The target is a leucine-rich repeat protein from Bacteroides thetaiotaomicron.

Target sequence: ANNNRIDSSPFQNCINLKSIVLPPNIFNIALRFLANTKISKILIPKSVGLCDVATFKNCVNLTSIVFEDGGDVPLYVGGDLWLENTQVTILVLPFKTYRIRGYWRRGSNLNTLYVKSTIPPILEHGWGDNPDTCDLYVPIGCKEVYASATNWGSFRTITEYDFDLNPNNVH

Starting nanobody, numbered sequentially along the chain: EVQLVESGGGLVQAGESLRLSCAASGSISSIGVMGWYRQPPGKQREGVAAINYRGYTLYAESVKGRFAISKANAKNTVYLQMNSLRPEDTAVYYCKVLTRFHRYWGQGTQVTVSS

Predicted structure:
Amino acid sequence: ANNNRIDSSPFQNCINLKSIVLPPNIFNIALRFLANTKISKILIPKSVGLCDVATFKNCVNLTSIVFEDGGDVPLYVGGDLWLENTQVTILVLPFKTYRIRGYWRRGSNLNTLYVKSTIPPILEHGWGDNPDTCDLYVPIGCKEVYASATNWGSFRTITEYDFDLNPNNVH
Amino acid sequence: EVQLVESGGGLVQAGESLRLSCAASGSISSIGVMGWYRQPPGKQREGVAAINYRGYTLYAESVKGRFAISKANAKNTVYLQMNSLRPEDTAVYYCKVLTRFHRYWGQGTQVTVSS
Repeated sequence: ANNNRIDSSPFQNCINLKSIVLPPNIFNIALRFLANTKISKILIPKSVGLCDVATFKNCVNLTSIVFEDGGDVPLYVGGDLWLENTQVTILVLPFKTYRIRGYWRRGSNLNTLYVKSTIPPILEHGWGDNPDTCDLYVPIGCKEVYASATNWGSFRTITEYDFDLNPNNVH
Repeated sequence: EVQLVESGGGLVQAGESLRLSCAASGSISSIGVMGWYRQPPGKQREGVAAINYRGYTLYAESVKGRFAISKANAKNTVYLQMNSLRPEDTAVYYCKVLTRFHRYWGQGTQVTVSS
């Protein structure tokens, strides 16, 4: 997006940055946007269509990434080192998730993934690490489509979860 | 813009059958899951049956063997055949359609099963 004006994120290596509120109309979260910061949590607005490579690399205090549901812009997330060396163990991807890029889990502590999409997003690579270390939760009615979708069948378990009857996420 | 039109509810005797239908009108695409929920009197809404875009079905344990979900893809319509009805099946039944980007609910249709 606006990366054409700037080669690097303005907040990359802001080692004292502990919190940020993103604008509600932001479209792209650029390469390494918050890398090496001390943020503990972040809300990704529903306007976001891309959360790019290494966005959260080395955010050693980061435990919570919350994606706002809604909006009609397809969401692309992941890329190499996206969650490297974070404390995020549980991630909930929103309804509009379309593509999960690269080796997005490599170097992360992620062991639980909830995906709200009823049509499996394109998962470019099924693992950056051993896939049997992460449990997958998918919408009611979607277990079989996820189990047979490219790269999705390698998760340790695939369990159906009713996101509509349990609207509070597991965060 | 998208409307779910439910039909087929009513009052029946225990042991009888009903067939619910729910048609999605308007411009709709990328349907992932269609299904039925119900809310019994004084209880929380619960899932009944679902069918995904590949035709796989799922049922609540309480309705397995008695209810059958099906769909007509060309009409964006989902059906619930409810056989061997029991008084505990009495509820408002809601149609739900989940697309790639949106969730839609019907307004509900009452099913009452008298003993």

The structures and binding effects described here are computed, and none has been measured.

## Mutant 1: Y56Q+F101N

With Y56Q in CDR2 and F101N in CDR3, the nanobody is a poorer predicted binder than its parent, the starting design. Both mutations trade an aromatic ring for a polar amide. Neither design has a reliable modelled placement on the target, so contacts cannot explain the difference.

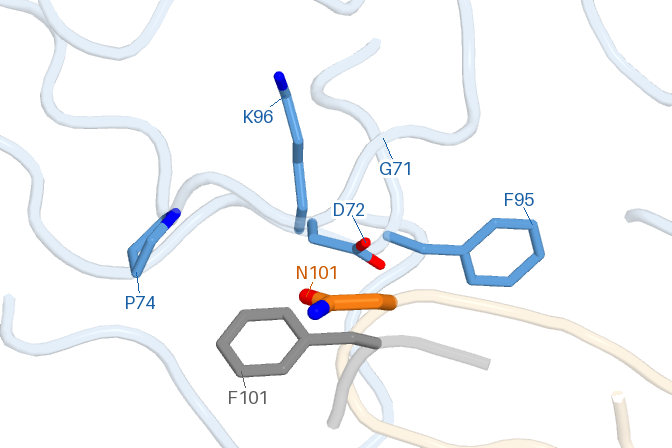
F101N near target G71, D72, P74, F95 and K96, with the old side chain gray, the new one orange and target residues blue. The close-ups each come from a single predicted structure, whose polar contacts are dashed; the description keeps to bonds found in a majority of the models.

## Mutant 2: G32Y

Predicted affinity falls with G32Y in CDR1. Tyrosine adds bulk and restricts a backbone that glycine leaves flexible, but with the binding position still uncertain, the cause is unknown. The starting design remains the parent.

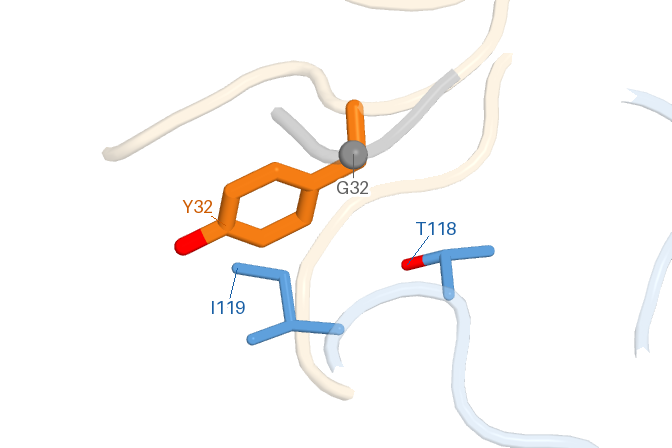
G32Y with target T118 and I119.

## Mutant 3: Y56N+L58F

The CDR2 pair Y56N+L58F is predicted to stabilize the complex. Unlike its parent, this mutant settles into a well-defined position. Binder N56 rests against target E144 and hydrogen bonds to it, while binder F58 lies against target I140. An amide donor suits a carboxylate and a phenyl ring suits an aliphatic side chain, so either mutation could be responsible. This mutant becomes the parent.

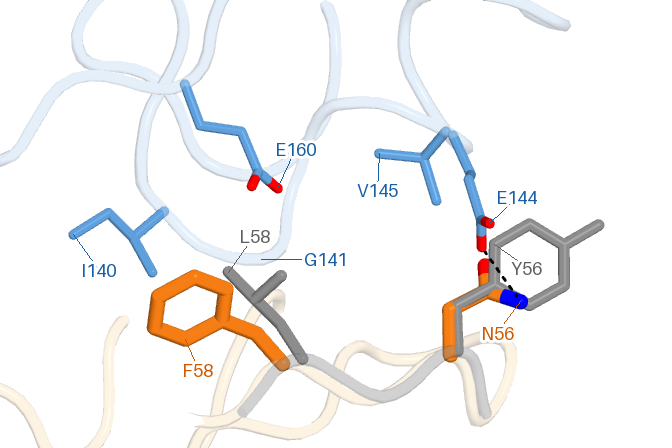
Y56N and L58F with target I140, G141, E144, V145 and E160.

## Mutant 4: V33I+Y53W

V33I in CDR1, combined with Y53W in CDR2, is predicted to bind much more weakly. In the parent, binder V33 sits against target T118, and binder Y53 covers the hydrophobic target residues I119 and V145. The mutant has no dependable placement. Both replacements are larger and may crowd a close fit, though their effects cannot be separated. The parent is unchanged.

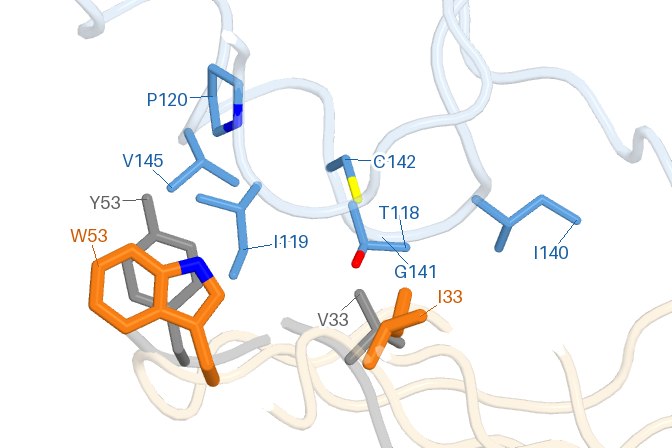
V33I and Y53W with target T118, I119, P120, I140, G141, C142 and V145.

## Mutant 5: V33K

V33K alone is predicted to destabilize the complex severely. The valine's contact with target T118 gives way to an uncertain binding position for the whole nanobody. A compact, nonpolar side chain probably fits here better than a long one whose charge is costly to bury. V33 stays.

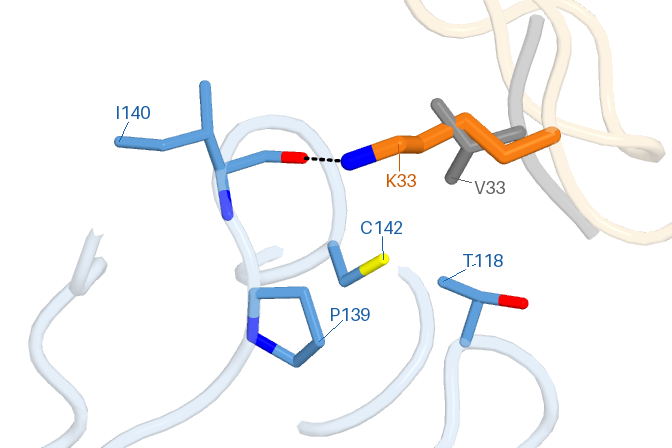
V33K with target T118, P139, I140 and C142.

## Mutant 6: Y53H

Y53H in CDR2 makes a far poorer predicted binder. Histidine keeps a ring, but a smaller and more polar one, which likely covers target I119 and V145 less well than tyrosine does. The modelled complex loses its defined arrangement, and Y53 is retained.

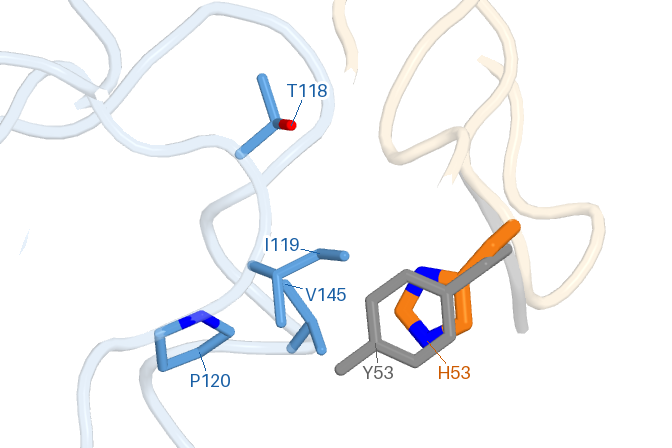
Y53H with target T118, I119, P120 and V145.

## Mutant 7: S30Y+N52T

Pairing S30Y in CDR1 with N52T in CDR2 makes predicted affinity fall sharply. In the parent, binder S30 only grazes target I119, whereas binder N52 hydrogen bonds to the backbone of target G141. The mutant cannot be placed with confidence. Threonine may be too short to make that bond, or the new tyrosine may not fit. Neither mutation is kept.

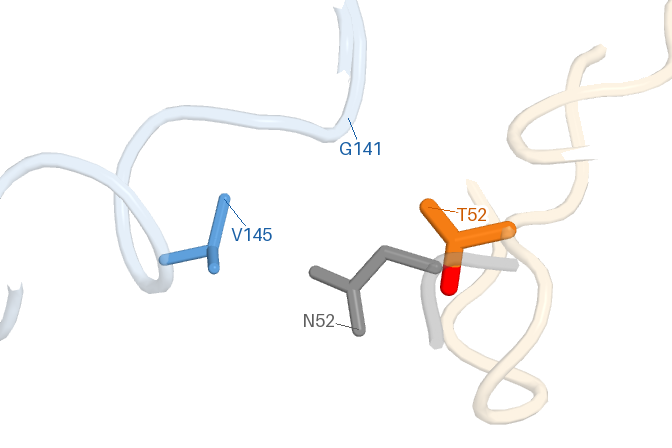
N52T with target G141 and V145.

## Mutant 8: L98H+T99S

The CDR3 pair L98H+T99S leaves predicted affinity about the same. Binder H98 contacts target T118 as the leucine did and adds a backbone hydrogen bond to it. Binder S99, like the threonine, just brushes T118. Elsewhere, binder W105 comes to lie against target D164, while binder N56 loses its packing against target E144. These small shifts may cancel out, and the parent stays as it is.

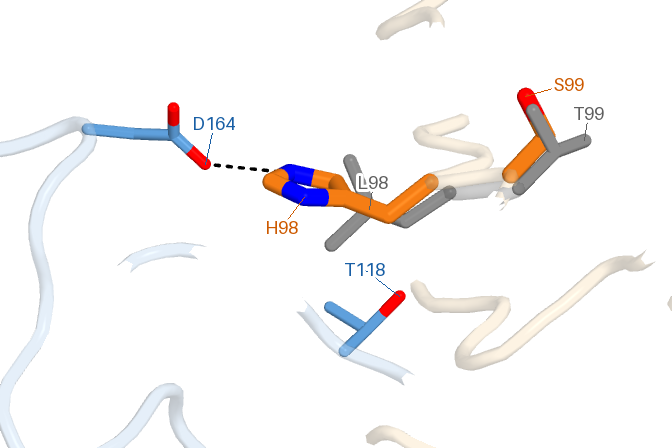
L98H and T99S with target T118 and D164.

## Mutant 9: R103F

With R103F in CDR3, the nanobody is predicted to bind far worse. The parent's arginine lies against target F95 and forms a salt bridge with target D164. Phenylalanine could in principle pack against F95, but it offers the carboxylate no partner, and the mutant has no clear binding position. The positive charge therefore seems important, and the mutation is dropped.

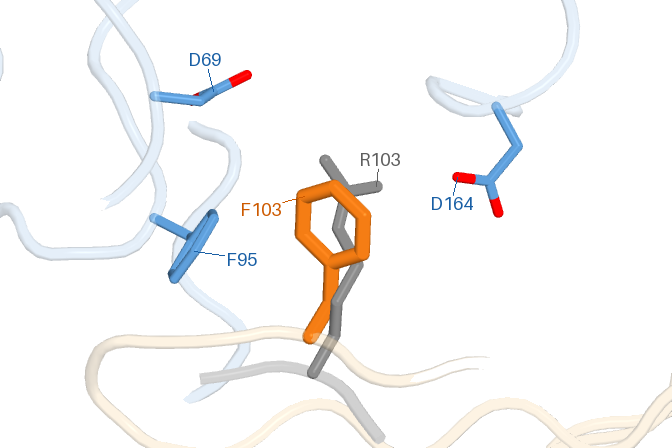
R103F with target D69, F95 and D164.

## Mutant 10: Y53L+R103H

Y53L in CDR2 together with R103H in CDR3 is predicted to destabilize the complex greatly. Leucine offers target I119 and V145 less surface than the tyrosine ring does. Histidine is shorter than arginine and mostly neutral, a weak substitute beside target F95 and D164. Either change could explain why no reliable placement emerges, and neither is carried forward.

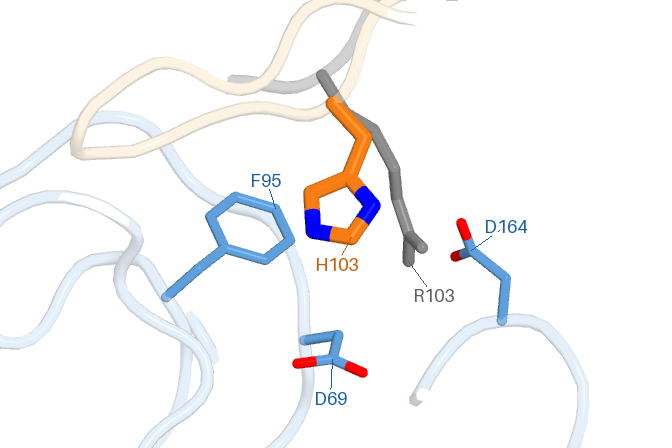
R103H with target D69, F95 and D164.

## Mutant 11: N56S

N56S in CDR2 is predicted to bind about as well as the parent. Serine preserves the hydrogen bond to target E144 but not the asparagine's packing against it. Binder F58 shifts from target I140 to G141, and binder W105 meets target D164. A small hydrogen bond donor appears to be enough at position 56. With no clear gain, the parent keeps N56.

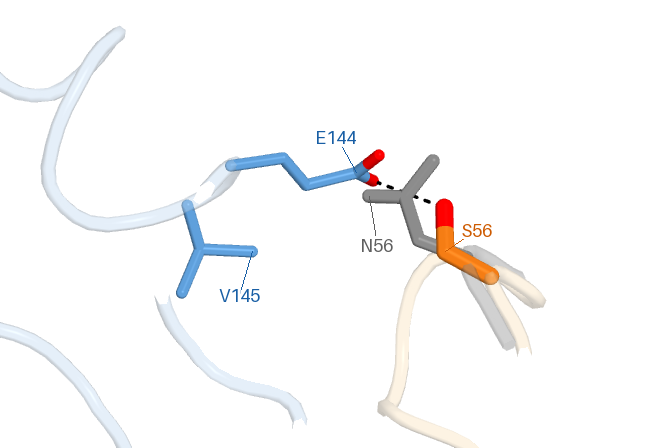
N56S with target E144 and V145.

## Mutant 12: F58H+R103K

F58H in CDR2 plus R103K in CDR3 is predicted to bind more tightly. Binder H58 still lies against target I140 and now also hydrogen bonds to target E160, which a phenyl ring cannot do. Binder K103 reproduces the arginine's contact with target F95 and its salt bridge to D164. In the framework, binder Y37 gains packing and a hydrogen bond with target D162, and binder W105 reaches target D164.

The bond to E160 is a plausible source of the gain, but neither mutation is tested alone. Both pass into the new parent.

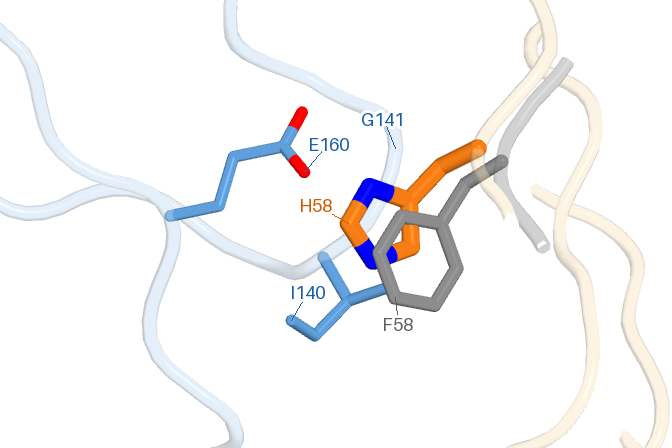
F58H with target I140, G141 and E160.

## Mutant 13: L98N

Predicted affinity rises sharply with L98N in CDR3. Asparagine keeps the leucine's contacts with target F95 and T118 and adds a hydrogen bond to target D164. Around it, binder R45 now lies against target L165, binder Y53 against target P120, and binder K96 against target D164, which binder W105 no longer touches.

The amide is close to leucine in size, so it probably fills the same space while giving the carboxylate a partner. Polarity alone may not suffice: histidine here, tried with T99S on an earlier parent, makes no such bond to D164 and brings no predicted gain. This mutant is the new parent.

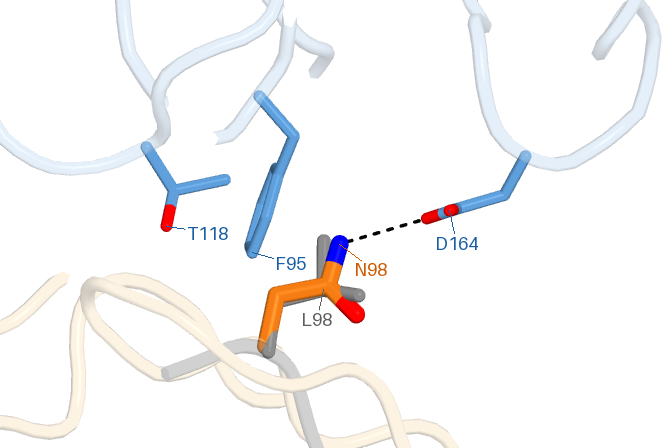
L98N with target F95, T118 and D164.

## Mutant 14: R100T+F101V

The CDR3 pair R100T+F101V is predicted to bind much more weakly. Binder R100 spans target Y98 and I119, whereas threonine reaches only I119. Binder F101 rests on target P74 and K96, and valine leaves both for target D72. Binder H102 gains a hydrogen bond to D72, while binder N52 loses contact with target V145. The shorter side chains likely give up more packing than the new bond repays, though the share of each is unknown. The parent stands.

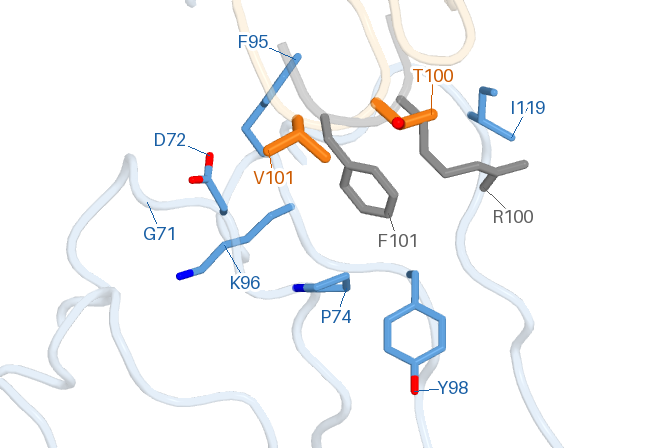
R100T and F101V with target G71, D72, P74, F95, K96, Y98 and I119.

## Mutant 15: G32V+N52E

G32V in CDR1 with N52E in CDR2 gives a much poorer predicted binder. In the parent, binder G32 skims target T118 and I119, and binder N52 bonds to the backbone of target G141 while touching V145. The mutant's placement is uncertain. Valine may crowd the loop, and glutamate lacks the amide donor and brings negative charge toward an already acidic surface. Neither is adopted.

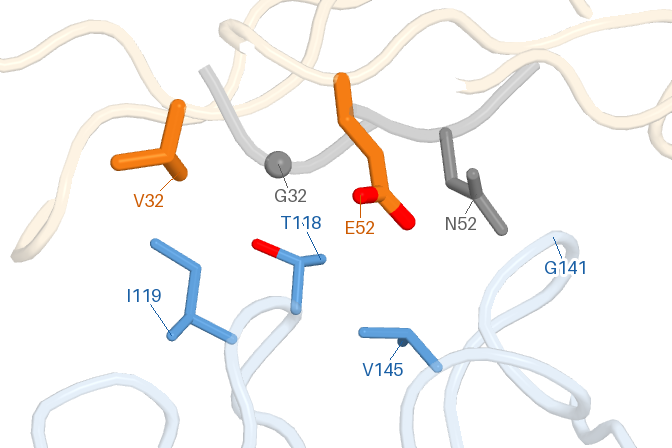
G32V and N52E with target T118, I119, G141 and V145.

## Mutant 16: G32E+V33N

With G32E+V33N in CDR1, predicted affinity falls steeply. The parent's light contact from G32 to target T118 and I119, and its packing of V33 against T118, give way to an ill-defined complex. Glutamate adds bulk and charge where there may be little room, and asparagine replaces a nonpolar contact with a polar group. Either could be at fault, and the parent is kept.

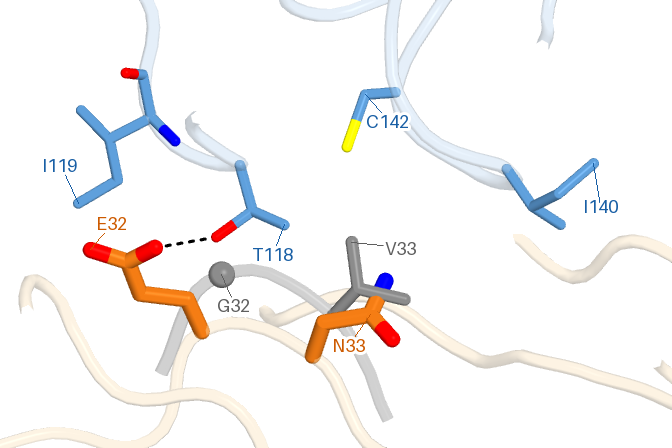
G32E and V33N with target T118, I119, I140 and C142.

## Final design

The best design is mutant 13, which differs from the start by Y56N+L58H+L98N+R103K. It is predicted to bind far better than the starting nanobody, with a confidently modelled interface.

Final sequence: EVQLVESGGGLVQAGESLRLSCAASGSISSIGVMGWYRQPPGKQREGVAAINYRGNTHYAESVKGRFAISKANAKNTVYLQMNSLRPEDTAVYYCKVNTRFHKYWGQGTQVTVSS

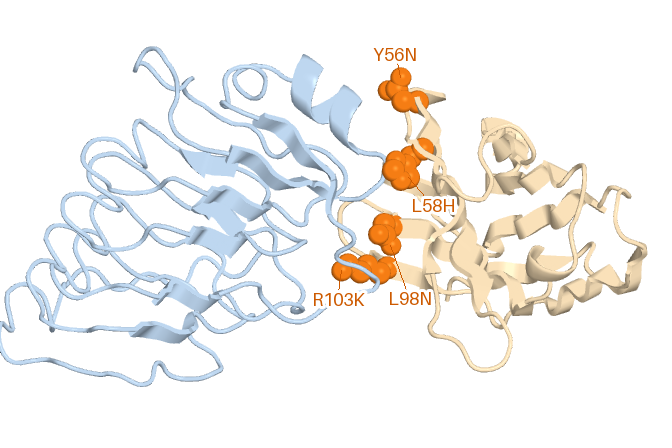
The final complex, with the target pale blue, the binder pale orange and side chains that differ from the start as orange spheres.

## What the target wants

The predictions favor donors and positive charges facing the target's acidic residues. Target D164 takes a hydrogen bond from binder N98, the clearest single-mutation gain, and salt bridges from binder K96 and K103. Lysine or arginine suits binder position 103. Target E144 pairs with asparagine or serine at binder position 56, target E160 with binder H58, and target D162 with binder Y37. Binder N52 and R54 hydrogen bond to the target's G141 backbone and S148, respectively.

They also favor closely fitted packing: compact binder V33 on target T118, binder Y53 across target I119, P120 and V145, and large side chains at binder positions 100 and 101 over target Y98, I119, P74 and K96.

The clearest things to avoid in the binder are lysine at 33, histidine at 53 and loss of the positive charge at 103. Every mutant that replaces G32, V33, N52 or Y53, or shortens R100 or F101, is predicted to bind worse, though most of that evidence comes from paired mutations.